Client: The target is a transposase-like protein of the IS200/IS605 family, from Cyanophyceae.

Target sequence: MFIIEYKLRGKQRQYQAIDEAIKTVQFVRNKCLRYWEDNKGVGQKDVYKYVTQLRTEYPFVKALNSTACQQACERTWTAILKFYNNCKNNIPGKKGYPKYSKRTRSVEFKKSGWKLNRDTKRITFTDGKNIGELKLIGSRDLFYFQEWQIQRVRIVRRADGYFVQLILKLDVRDITPQLEPTKKCVGLDMGLRYLYADSNNNVVEPPKYYRKARKTY

Starting minibinder: MTLEEQLAIYDVLAERYGKSKYTPVYLITEEEDASFDENSEATRAAMQRYRNPYTGEDEDEDEDD

Structure prediction before any mutation:
């Protein structure tokens, strides 16, 4: 999975709306965990159905995009499954009993609840949280991937601001139609990796050299 | 897809579209994504493994709106 991150720029009201979305995610996570604790024999389907009930009962949960609520539940269920597997396999040490979240600082959207405008470098969140449109701060060209390759959009709150992450599932076979050929490296059936190898009979070194010696332009 | 194959794709995209010196790119496995927790050290370590640093110089691009 590739993750492209931009800093978000908007108004203070929009940052507060993000905070409310994040609080809603924490509420949903914790309610799903409590539902599992209070009800024996609860499976994944039951917990997901419970999220629908939460959206009916709580207007502030309804206001959050339905896929974001679903994703919050999936994170809780993943923690439950990990606990079950550790117990079943008798793993030494901590079994990892699921804990209530006190420090949730992200909200994830699946395929809906957002619109990306590549030409203006803006993202719009379209649900009832009223986050609205924010500017993406970054020089990365968004045109080397297709929007259908975006699996999720995640907003992360940090000490130094709010960030959006585009979570991409890229496959070499899926990239070729979006890329313009170059003399150097393009296309799946062009042996793209091996173009890097032809110069010295080795695969080009991983981006670690870029991390250590990388400089700003 | 293996981590090595993903790194090769990352290098091609960086060469084709230029390495964005201002936009962090992370590379994580599907298992790491499934277990994503912004507060966990495991997720933080995975995110740091192949991070392209953010420099903060992108502000010049804000003048276009």

Consultant: The structures and outcomes here are computed predictions, not measurements, and real binding may differ.

Client: What does the binder edit Y22H do?

Consultant: Y22, in a loop, rests against target S139. With histidine, predicted affinity falls. H22 only grazes target G138 and S139, and the binder shifts, losing hydrogen bonds from its T23 to the target backbone. The larger ring may help position the adjoining strand.

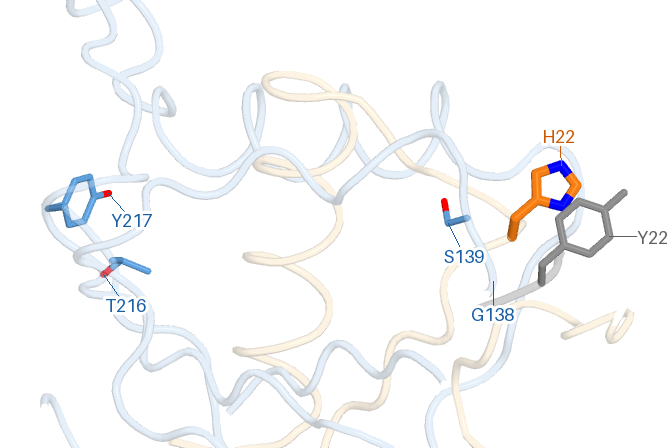
Y22H near target G138 and S139, with the old side chain gray, the new one orange and target residues blue. In every panel, a dashed line is a polar contact in that particular model; a bond that most other predictions lack is treated as absent in the text.

Client: What about L13W, E38Q and E61L together?

Consultant: L13, in the first helix, packs against target Y144. In the loops, E38 hydrogen-bonds to target R105 and S106, while E61 brushes target K121, K135 and G138. This candidate scores far below the current lead, still the starting design. It has no reliable placement, so contacts cannot show which edit is responsible.

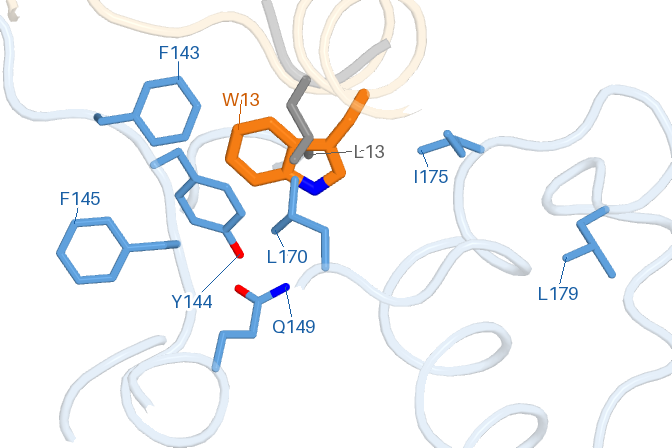
L13W with target Y144, F145, L170 and I175.

Client: And P24T, in the binder's strand?

Consultant: P24 lies against target E5 and shares a backbone hydrogen bond with it. The edit is predicted to be harmless, though no improvement, and is not kept. Threonine loses the packing but retains the bond as the binder shifts, suggesting that backbone pairing matters more here than the proline ring.

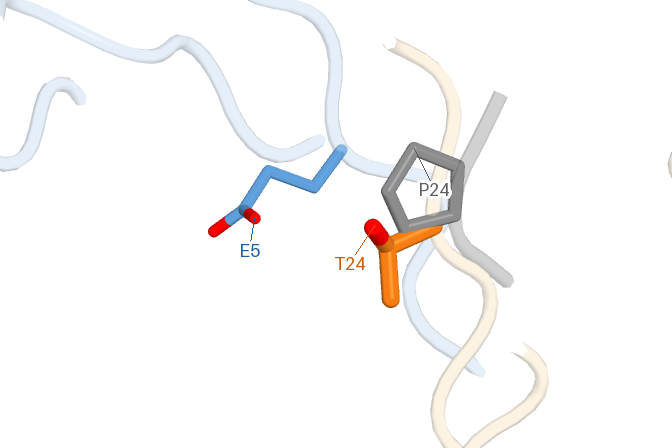
P24T beside target E5.

Client: How do E30P, F36I and E38A fare?

Consultant: E30, in the second helix, touches target M1 and forms a salt bridge with target K169. Loop residue F36 leans on target R154, and E38 holds target R105 and S106. Predicted affinity decreases sharply, leaving no trustworthy pose. Lost polar bonds and lost aromatic packing could both contribute.

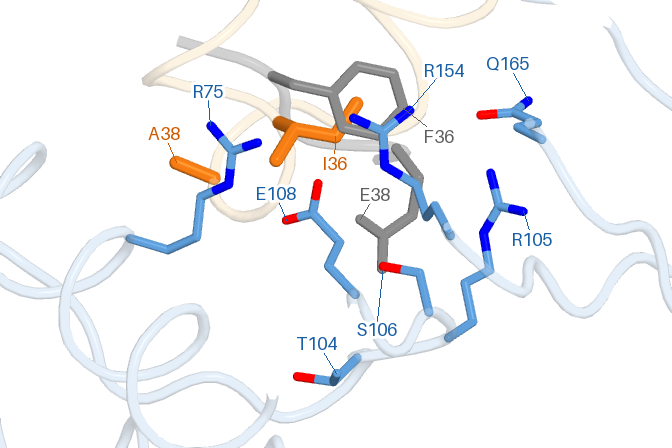
E38A and F36I laid onto the earlier design's pose, near target R105, S106 and R154.

Client: Suppose the edits are I9Q, L13F and E38Q?

Consultant: On the first helix, I9 meets target F2 and L13 meets target Y144, while E38 bonds to target R105 and S106. The combination is predicted to destabilize the complex severely, and its new contacts are uncertain. Polar glutamine may suit target F2 poorly, but that edit is not isolated.

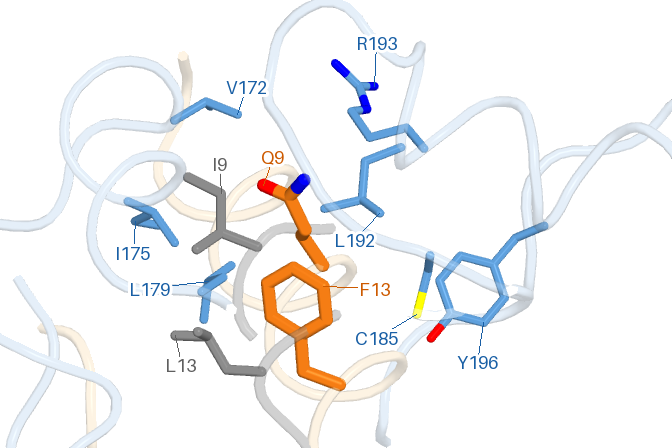
I9Q and L13F laid onto the earlier design's pose, with target V172, I175 and L179.

Client: What happens with M47L?

Consultant: M47, in the third helix, packs against target I3. The candidate scores about level with the current lead, which stays. Leucine only skims I3, and the shifted binder loses contacts with target R140, so neither contact seems decisive.

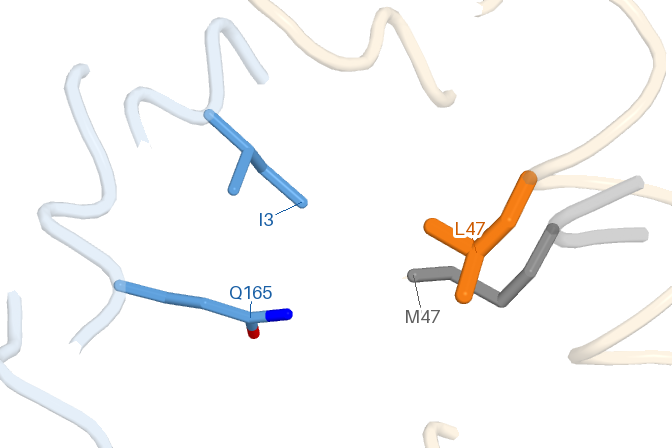
M47L near target I3 and Q165.

Client: How about V12R, K21R and F36L?

Consultant: V12 in the first helix and K21 in the following loop have no steady target partner, while F36 contacts target R154. Predicted affinity falls steeply, and the binder cannot be placed with confidence. Losing the aromatic ring is a plausible cause, although either arginine could also interfere.

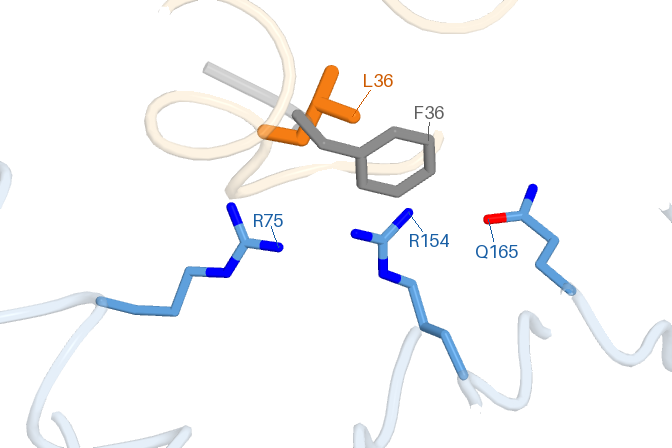
F36L with target R75, R154 and Q165.

Client: What does D33A do alone?

Consultant: D33, in the second helix, forms salt bridges with target R152 and R154, touches target M1, and bonds through its backbone to target R75. Alanine is predicted to be very harmful. No dependable pose emerges, probably because a methyl group offers those arginines no polar partner.

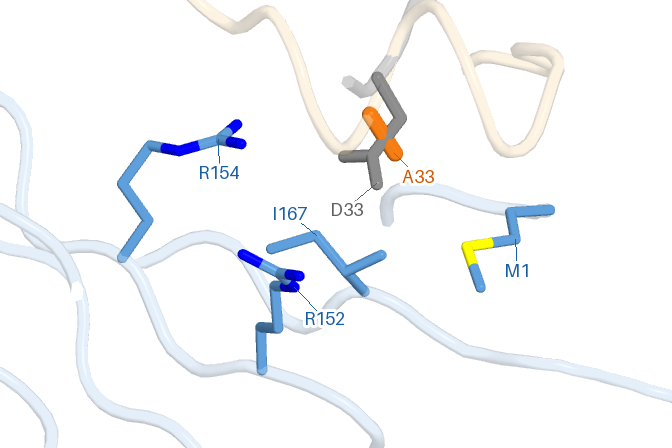
D33A among target M1, R152, R154 and I167.

Client: And E38P by itself?

Consultant: E38 uses both side chain and backbone to engage the target's R105 and S106 segment. This candidate scores far below the current lead, with no clear binding arrangement. Proline removes the carboxylate and the backbone amide hydrogen while restricting the loop's shape, and any of these could break the network.

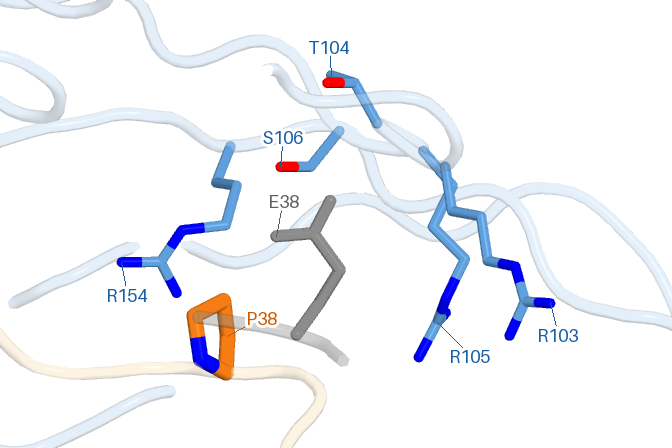
E38P laid onto the earlier design's pose, beside target R103, R105 and S106.

Client: What about F36Q?

Consultant: F36 lies against target R154. With glutamine, predicted affinity decreases greatly and the placement becomes unreliable. An aromatic face suits an arginine's flat, charged end, which may explain why this edit fares badly, as do the candidates carrying isoleucine or leucine here.

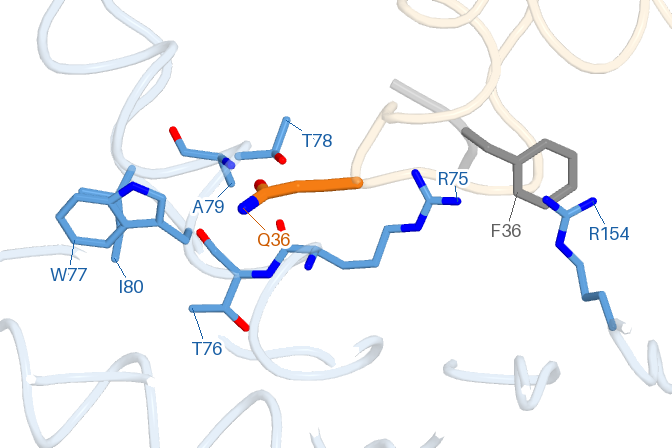
F36Q laid onto the earlier design's pose, with target R75, T78 and R154.

Client: Where does a candidate with E15F, K21R and L27T land?

Consultant: Neither E15, in the first helix, nor K21 has a steady contact, while strand residue L27 packs against target F2. It scores below the current lead. F15 reaches target P207, R21 grazes target S139 and T27 still meets F2, but binder S20 leaves target R140. Smaller, more polar threonine may cover F2 less well, though the contacts do not settle the cause.

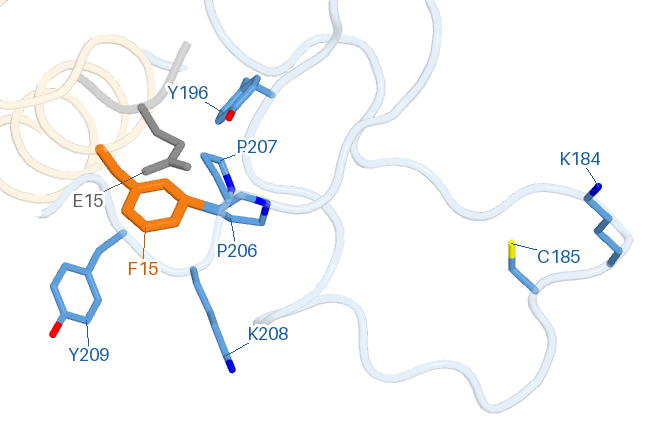
E15F near target P206, P207 and Y209.

Client: What comes of Y10W, V12A and D33Q?

Consultant: Y10, in the first helix, touches target F2, V12 has no steady partner, and D33 pairs with target R152 and R154. Predicted affinity is essentially unchanged, so the current lead stays. W10 spreads across target F2, I4, Y144 and F145, while A12 remains free. Q33 hydrogen-bonds to target E108 and R154 and packs against target M1 and I167. A neutral polar group may substitute where alanine cannot, although tryptophan could be masking a cost.

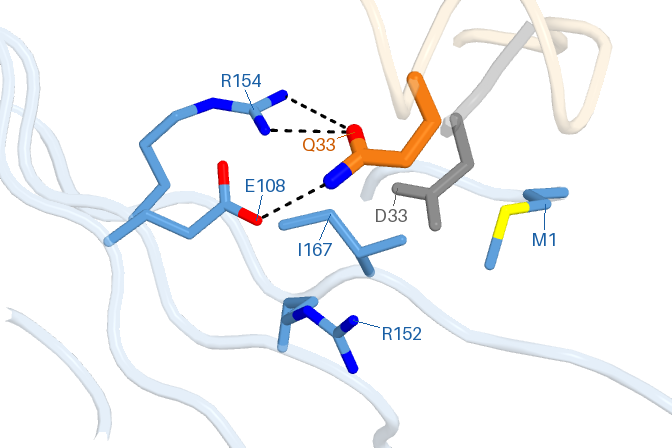
D33Q with target E108, R152, R154 and I167.

Client: And E30K, R49F and D64S?

Consultant: E30 touches target M1 and pairs with target K169. R49 in the third helix and D64 in the tail have no lasting contacts. These edits are predicted to destabilize the complex strongly, and no credible pose remains. Repulsion between the new lysine and K169 is plausible, but the other edits may share the blame.

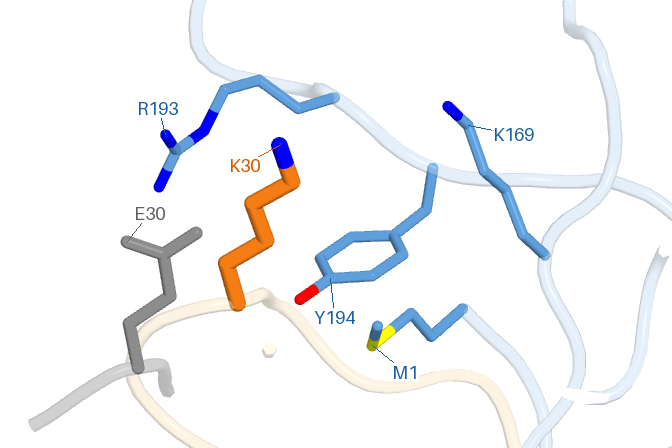
E30K near target M1 and K169.

Client: How do R16Q, F36V and E61A compare?

Consultant: R16, in the first helix, rests on target T182, F36 meets target R154, and E61 has only glancing contacts. The candidate scores far below the current lead and lacks a reliable pose. That fits the other replacements of F36, without clearing the accompanying edits.

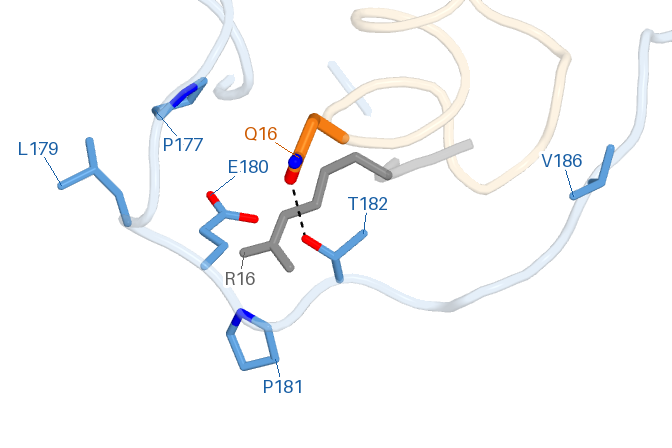
R16Q with target L179, P181 and T182.

Client: What does D11E do?

Consultant: D11, in the first helix, just brushes target Y210. Predicted affinity rises, and this candidate becomes the current lead. E11 packs against target Y209, and the binder shifts so that its L13 meets target F2 and its R16 engages target S139 and Y144. Binder T23 loses its hydrogen bonds to the backbone of target S139 and R140. The longer side chain keeps the same charge and may let the helix settle more favorably.

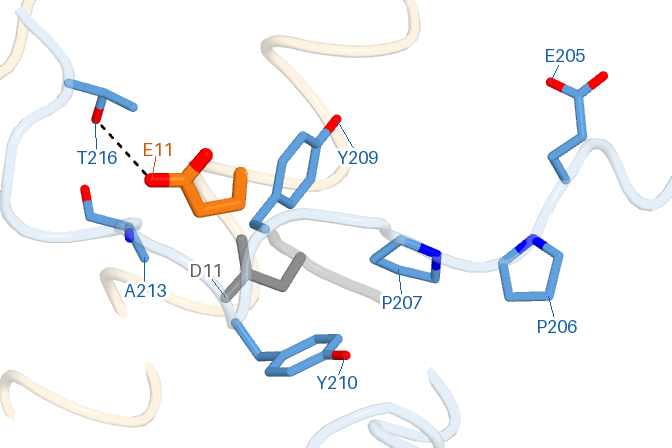
D11E beside target Y209 and Y210.

Client: With D11E kept, what about Y10F, T23V and P24T?

Consultant: Y10 contacts target F2. In the strand, T23 lies against target Y6 and G138, and P24 pairs with target E5. Predicted affinity increases, making this the current lead. F10 only grazes F2, V23 keeps threonine's packing, and T24 retains the backbone bond. Binder Y17 trades contacts with target Y144 and F145 for a bond to the backbone of target D141, and binder N39 gains packing against target R103. Valine may suit a site where threonine's hydroxyl has lost its target partners, but no edit can take sole credit, and P24T alone is neutral in the starting design.

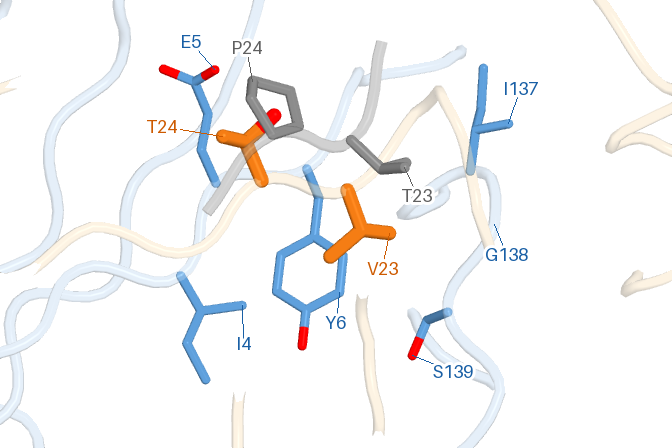
T23V and P24T with target E5, Y6 and G138.

Client: Which design is best overall?

Consultant: The one carrying Y10F, D11E, T23V and P24T. It scores far above the start, with a confidently predicted interface.

Final sequence: MTLEEQLAIFEVLAERYGKSKYVTVYLITEEEDASFDENSEATRAAMQRYRNPYTGEDEDEDEDD

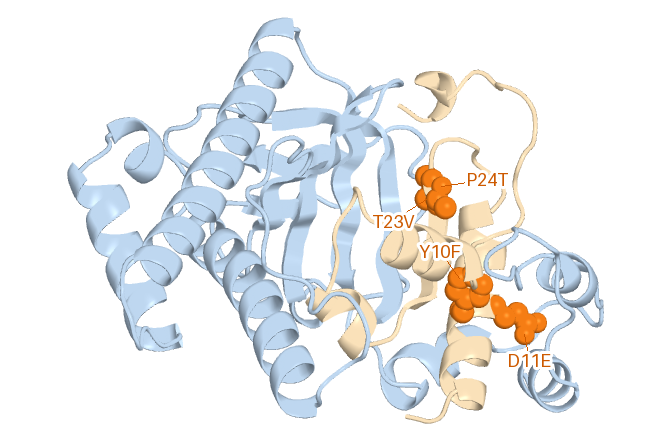
The whole final complex, with the target pale blue, the binder pale orange and side chains that differ from the start as orange spheres.

Client: So what does this target want from a binder?

Consultant: The predictions favor a strand whose backbone at binder positions 24, 26 and 28 pairs with target E5, I3 and M1, with valine at 23 against target Y6 and leucine at 27 against target F2. The first helix lays nonpolar I9, V12 and L13 on the target patch around F2, Y144 and I175, and glutamate is preferred to aspartate at binder position 11.

They also favor partners for the target's basic residues: an aromatic ring at binder position 36 against R154, aspartate or possibly glutamine at 33 near R152 and R154, and glutamates at 38 for R105 and at 30 for K169. Single edits argue against histidine at 22 and, more strongly, alanine at 33, glutamine at 36 and proline at 38. Replacing binder I9, L13, L27 or E30 also looks risky, though that evidence comes only from combined edits.